The target is the core-binding (CB) domain-containing protein from candidate division MSBL1.

Target sequence: MPTNNYDSRMANLEKRIREAEMSEENRGVLWKFKRDLEVRDYSRGRIYKLLNYLKIMAENIDFNFEEATEDDIKDTVAWLNKRDVSDATKNDTRTILKMFYKWLNGGEYPDKVKWINTTRKRANSVLPKNVLTEKDVRKLMNGAKNARDKALISML

Starting binder: GLDRLISELAEVHERLIATADTPNAKAFLAKFSKFYELIKDKGAKMSKDEISRAFDDFMAEAYQVDDRSLNPVIDEIDMIVSSYLS

A model of the two together, with the target as the first chain:
Amino acid sequence: MPTNNYDSRMANLEKRIREAEMSEENRGVLWKFKRDLEVRDYSRGRIYKLLNYLKIMAENIDFNFEEATEDDIKDTVAWLNKRDVSDATKNDTRTILKMFYKWLNGGEYPDKVKWINTTRKRANSVLPKNVLTEKDVRKLMNGAKNARDKALISML
Amino acid sequence: GLDRLISELAEVHERLIATADTPNAKAFLAKFSKFYELIKDKGAKMSKDEISRAFDDFMAEAYQVDDRSLNPVIDEIDMIVSSYLS
Repeated sequence: MPTNNYDSRMANLEKRIREAEMSEENRGVLWKFKRDLEVRDYSRGRIYKLLNYLKIMAENIDFNFEEATEDDIKDTVAWLNKRDVSDATKNDTRTILKMFYKWLNGGEYPDKVKWINTTRKRANSVLPKNVLTEKDVRKLMNGAKNARDKALISML
Repeated sequence: GLDRLISELAEVHERLIATADTPNAKAFLAKFSKFYELIKDKGAKMSKDEISRAFDDFMAEAYQVDDRSLNPVIDEIDMIVSSYLS
């Protein structure tokens, strides 16, 4: 079959969601979310990303989304932050989780997710994180093409 | 960036080489290796659109293996590539 590759990717993701180890309540909530995003005319690629991230979360929790306590959500974020994935992926996942709970709560952030920080809200993010990785430091040093920039970085 | 994509895919590739011991896992590994080596060897000359199409082609082929035990590694690869493309 010639690829309509977005349609094939979505069908494959839906099959993986049907096969995934999660509660039937959580699986049902993911289907409702997908349907609502389609009604709101989100792009297929954006719906795909949101569902994939939420599926991975749903497979790795032992609670139903609708019944989660703040401690349940903290445990989930702690688990996510320990995964060996990029900082961008971690930020995306936290953003997706927070947006998902806004949707689940009827359009307002419930208190149990308000504490979740995203880096998009930080102004003046020359050092956007107190936690620079060795890769981030190496990028800064490689990006400094002249001695003045390198000397400034090393004085910090 | 592209270096992070290649590094993260390499870790999955190494794990699959070490652990693939069924016919289905080996078939999946062969398809993933083709995609991984394309990105490693040619990725610097590929746009994000070209990488996205190559990934879609890989995923279509990988799904033909039809083995649910592969779903966790498929999810991991999908997350890695989607993060790069976003």

All structures and binding effects here are model predictions, and experiments might show something different.

Q: What do the binder replacements F55E and R68H do?

A: The variant scores below the starting design. Phe55 in helix 3 becomes acidic and Arg68 in helix 4 loses most of its charge, but neither design has a reliable placement on the target, so contacts cannot explain the drop.

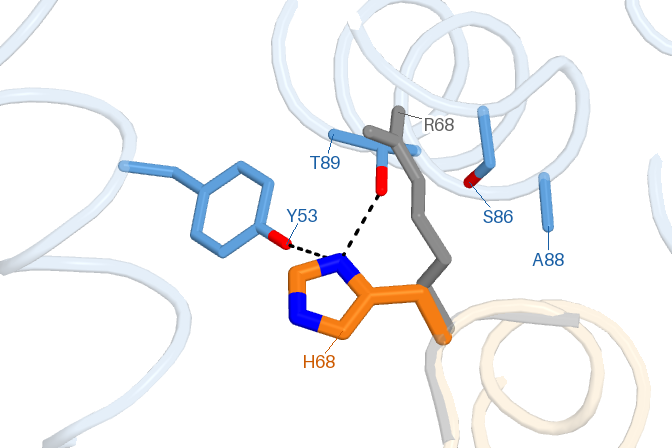
R68H near target Tyr53, Ser86 and Thr89, with the old side chain gray, the new one orange and target residues blue. Here and below, any dashes link polar atoms that lie close in one sampled model; only those that persist from model to model count as bonds in the text.

Q: How does D78W fare?

A: By the model, it is less likely to bind than the start. A large aromatic ring replaces an acid in helix 4, and the binding mode stays uncertain.

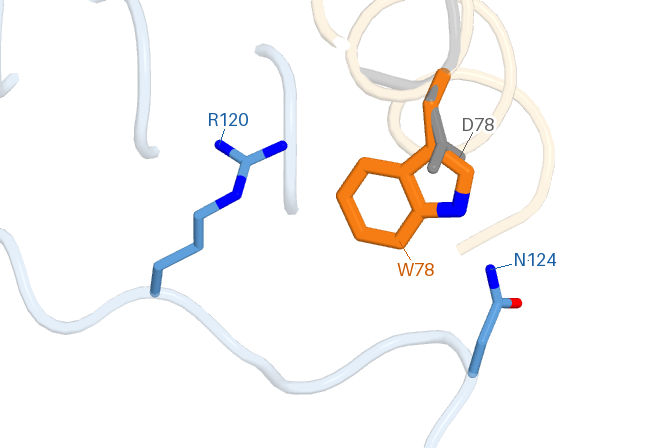
D78W with target Arg120 and Asn124.

Q: What about D56K with Y63Q?

A: This pair scores below the start. It reverses one charge and removes a ring in helix 3, without yielding a trustworthy pose.

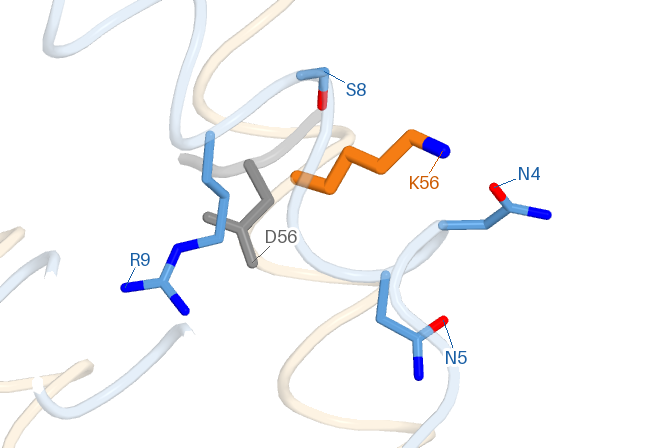
D56K with target Asn4, Asn5, Ser8 and Arg9.

Q: What happens with D78H and S83L?

A: Predicted binding is less likely than for the start. Helix 4 gives up an acid and a small hydroxyl side chain, but there are no dependable contacts to interpret.

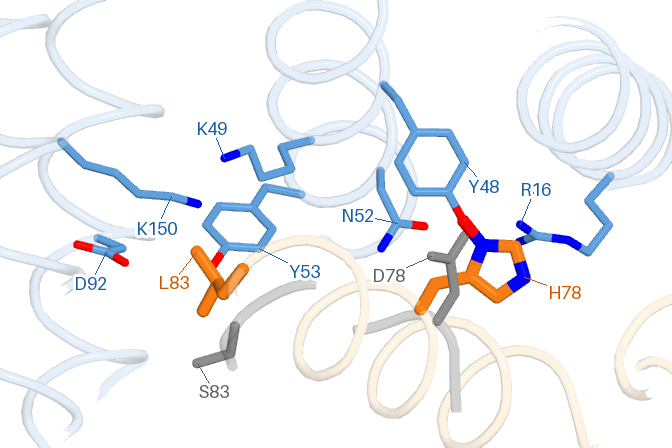
D78H and S83L with target Arg16, Tyr48, Asn52, Tyr53 and Asp92.

Q: And D56P with N71L?

A: The variant scores below the start and remains poorly placed. Proline may disrupt helix 3, though its effect cannot be separated from that of Leu71 in helix 4.

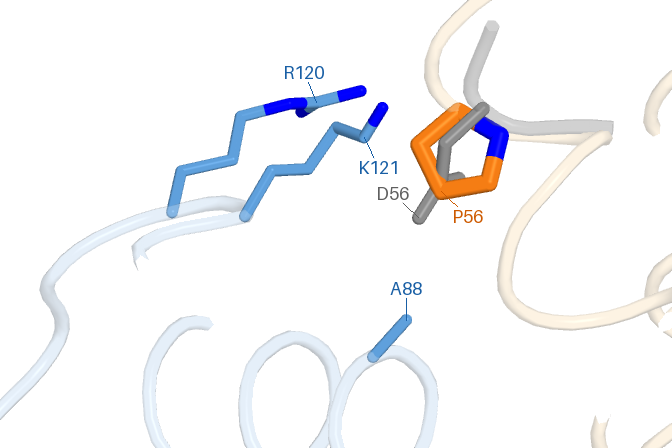
D56P with target Ala88, Arg120 and Lys121.

Q: How do D66N and S86Q compare?

A: They score about level with the start, which remains the current lead. Both loop positions stay polar, and the pose is still unresolved.

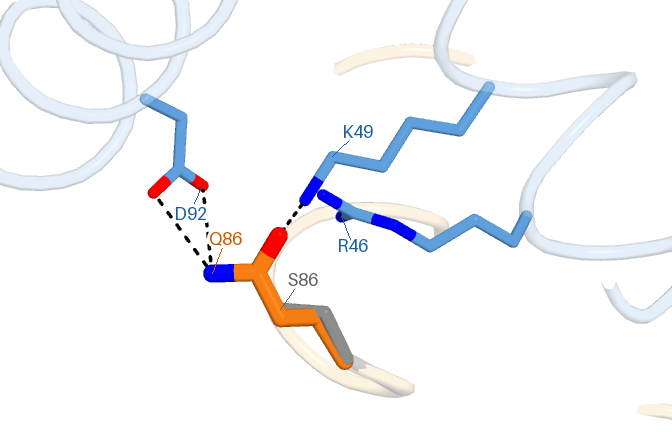
S86Q with target Arg46, Lys49 and Asp92.

Q: What follows from R4D and D75S?

A: The variant scores far above the start and becomes the current lead, now with a well-defined pose. Binder Ser75, in helix 4, hydrogen-bonds to target Arg16, Asn52 and Lys55 and rests against Lys55 and Ile56. Binder Asp4, in helix 1, lies against target Ser86.

A small, neutral hydroxyl may fit this snug site more easily than a carboxylate, while losing Arg4 may ease the approach to a basic surface. Neither replacement is tested alone, so they share the credit.

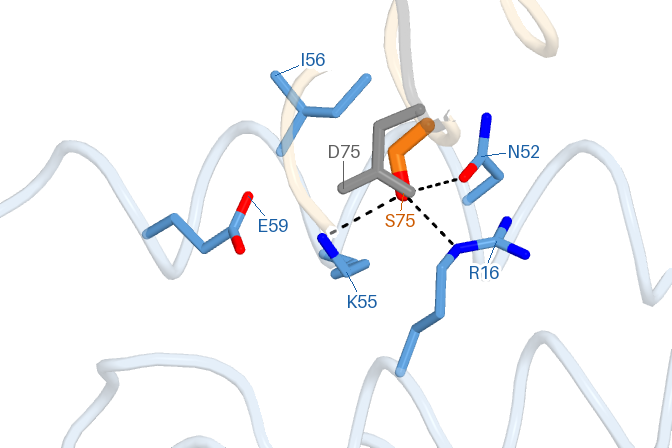
D75S with target Arg16, Asn52, Lys55, Ile56 and Glu59.

Q: What does S83M do?

A: It scores far below the current lead. Binder Ser83, in helix 4, hydrogen-bonds to target Thr89, whereas with methionine the model can no longer place the binder with confidence. The longer side chain lacks the hydroxyl and probably crowds the site.

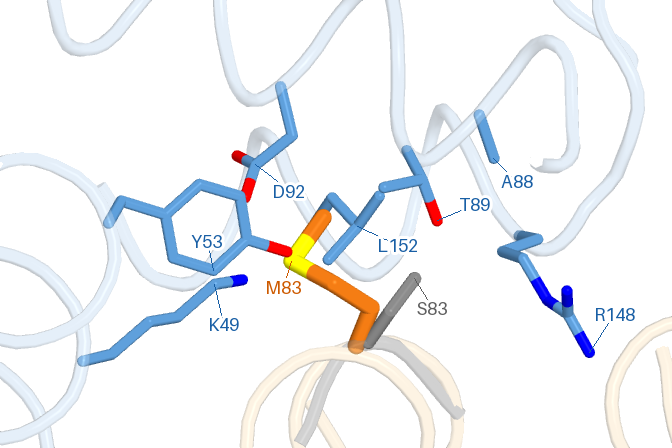
S83M with target Tyr53, Ala88, Thr89 and Asp92.

Q: How do I74L and Y84A fare?

A: The score is essentially unchanged, so neither is kept. Both sit in helix 4. Binder Leu74 packs against target Arg16 as isoleucine does, and Ala84 only grazes target Met155, where Tyr84 has no consistent partner. Elsewhere, binder Tyr63 gains contact with target Lys15, but binder Asp66 comes near the similarly charged target Glu19, and these effects may cancel.

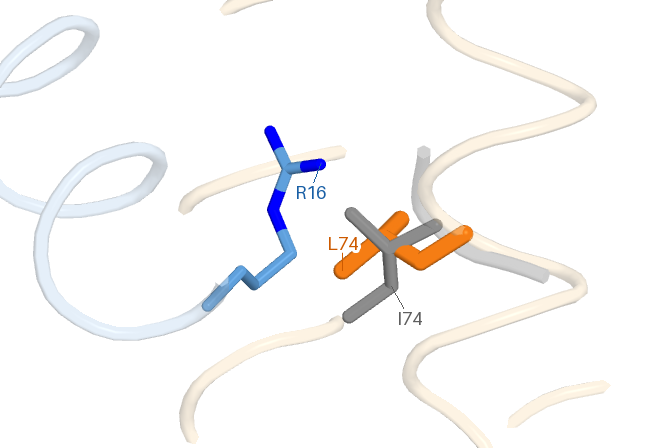
I74L with target Arg16.

Q: What about Y63K with I74V?

A: The model finds this variant far less likely to bind than the current lead, and its pose becomes unreliable. In the lead, binder Tyr63 leans on target Asn12 and hydrogen-bonds to Arg16, which binder Ile74 also touches. Lysine may be repelled by that arginine, and valine may be too short to support it. Either or both could be responsible.

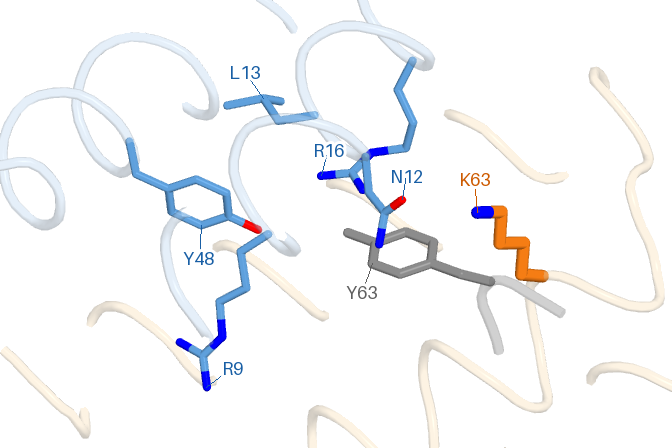
Y63K with target Arg9, Asn12, Leu13 and Arg16.

Q: What happens with Y63D and S86Q?

A: The variant scores on a par with the current lead and is set aside. Binder Asp63 keeps the packing against target Asn12, adds a hydrogen bond to it and forms a salt bridge with Arg16. Binder Gln86, however, only brushes target Lys49, to which serine hydrogen-bonds. As the pose shifts, binder Met59 reaches target Arg9 and binder Ser75 loses its bond to Arg16. Gains and losses seem to balance.

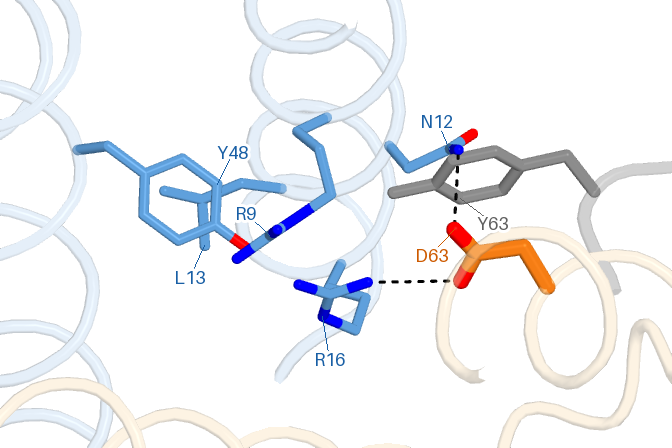
Y63D with target Arg9, Asn12, Leu13 and Arg16.

Q: How do E8Y and D56T compare?

A: Together they score far below the current lead, leaving no dependable pose. Binder Glu8, in helix 1, lies against target Val85 and Ser86 and hydrogen-bonds to the latter's side chain and backbone. Binder Asp56 hydrogen-bonds to target Asn5 and forms a salt bridge with Arg9. The variant removes both acids, which probably anchor separate parts of the interface, but their individual importance is unresolved.

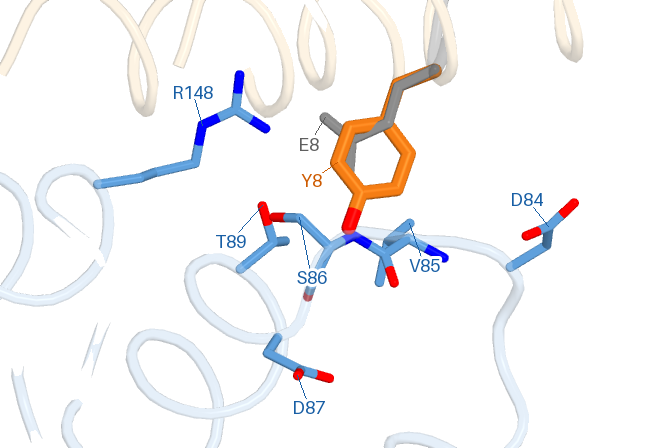
E8Y with target Asp84, Val85, Ser86 and Thr89.

Q: What does Y63I do on its own?

A: It scores above the current lead and takes its place. Binder Ile63 gives up tyrosine's hydrogen bond to target Arg16 and packs against Arg9 as well as Asn12. Binder Met59 also meets Arg9, and binder Ser83 gains a hydrogen bond to the backbone of target Thr89. The compact hydrophobic side chain may let helix 3 settle against the nonpolar stem of Arg9.

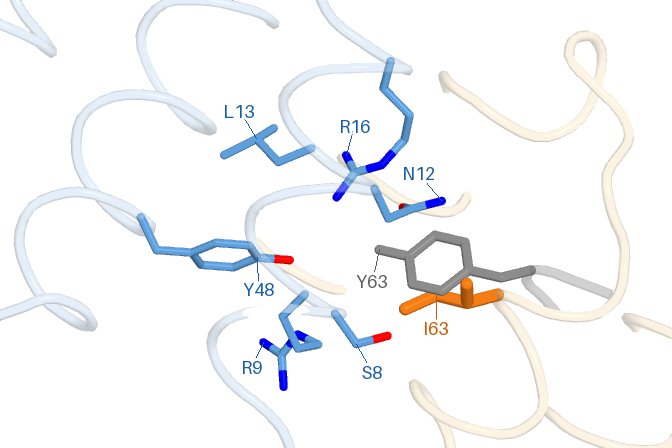
Y63I with target Arg9, Asn12, Leu13 and Arg16.

Q: What follows from R68L and D78T?

A: By the model, binding is far less likely than for the current lead. Binder Arg68 touches target Glu19 and hydrogen-bonds to its backbone, while Leu68 finds no lasting partner. Binder Asp78 forms salt bridges with target Arg9 and Arg16 and hydrogen-bonds to Tyr48, whereas Thr78 lies against Thr118 and Arg120 in a different pose. Losing the acid between the arginines is a plausible cause, though Leu68 may contribute.

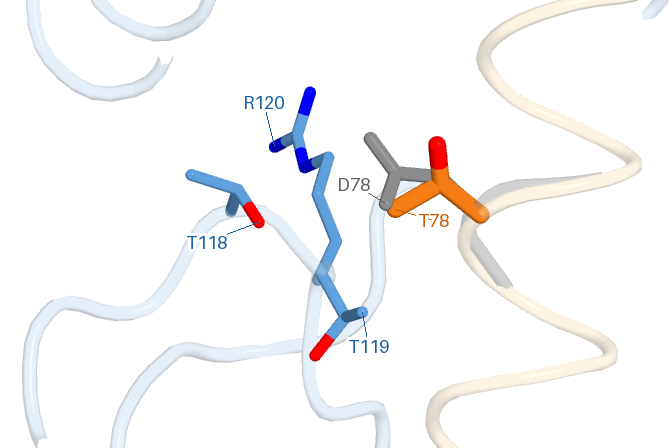
D78T with target Thr118, Thr119 and Arg120.

Q: And A27E with I63E?

A: The score barely moves, and the current lead stands. Binder position 27, in helix 2, has no regular target contact with either side chain. Binder Glu63 still touches target Asn12 but trades packing on Arg9 for a salt bridge with Arg16. Binder Asn71 switches its hydrogen bonding from target Glu19 to Lys55 and the Arg16 backbone, while binder Ser75 again loses its bond to Arg16. An acid at 63 may compete with Ser75 for that arginine.

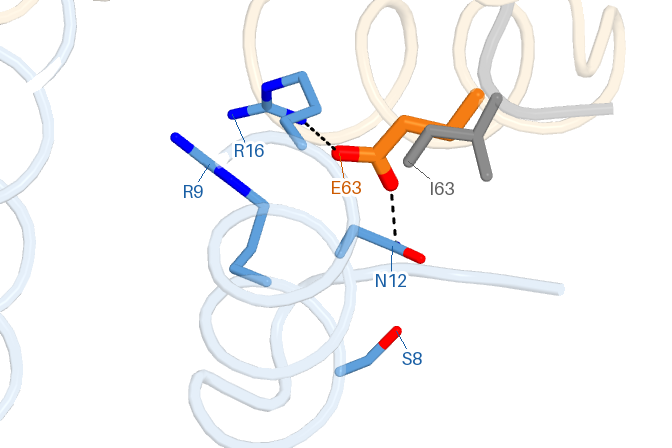
I63E with target Ser8, Arg9, Asn12 and Arg16.

Q: How do I80F and S82Q fare?

A: The variant scores above the current lead and replaces it. In helix 4, binder Phe80 reaches target Val85 and Thr89, where isoleucine makes no sustained contact. Binder Gln82 keeps serine's contact with target Lys49 and extends to Tyr48, although binder Ser83 stops packing against Thr89. Both larger side chains appear to cover more surface at the edges of the helix, and either could supply the gain.

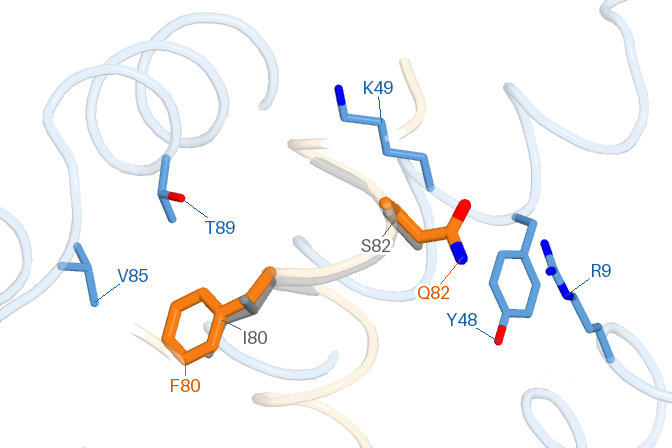
S82Q and I80F with target Tyr48, Lys49, Val85 and Thr89.

The best design overall carries R4D, Y63I, D75S, I80F and S82Q. It scores far above the start and has a confidently predicted interface.

Final binder: GLDDLISELAEVHERLIATADTPNAKAFLAKFSKFYELIKDKGAKMSKDEISRAFDDFMAEAIQVDDRSLNPVISEIDMFVQSYLS

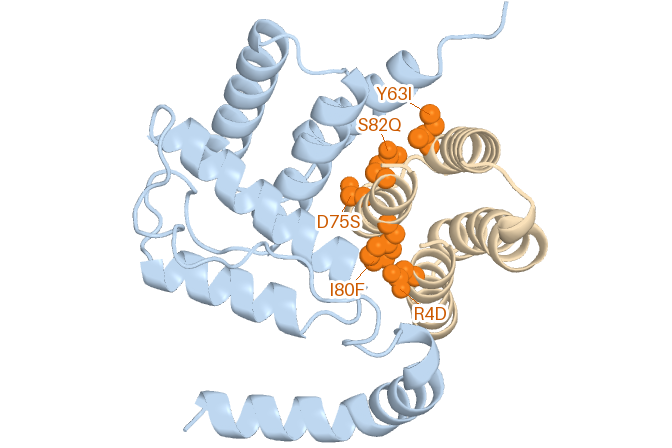
The final complex, with the target pale blue, the binder pale orange and side chains that differ from the start shown as orange spheres.

Q: What does this target want from a binder?

A: The predictions favor an interface centered on binder helix 4, with small hydroxyl side chains at 75 and 83. In the final design, Ser75 bonds to target Arg16, Asn52 and Lys55, and Ser83 to Asp92. Binder acids meet the target's basic residues: Asp56 pairs with Arg9, Asp66 with Lys15, Glu76 with Arg83 and Asp78 with Arg16. Binder Glu8 and Asp4 sit at the target loop around Ser86.

Packing completes the modelled fit, with isoleucine or leucine at binder position 74 against target Arg16, Met79 against Tyr53 and Ile56, Phe80 against Val85 and Thr89, and Gln82 against Tyr48 and Lys49. At binder position 63, isoleucine is favored over tyrosine, and glutamate scores about as well.

The predictions argue most directly against a bulky residue such as methionine at binder position 83. On the evidence of paired replacements, they also discourage a positive charge at 63, shortening Ile74, losing Arg68, and removing the acids at 8, 56 or 78.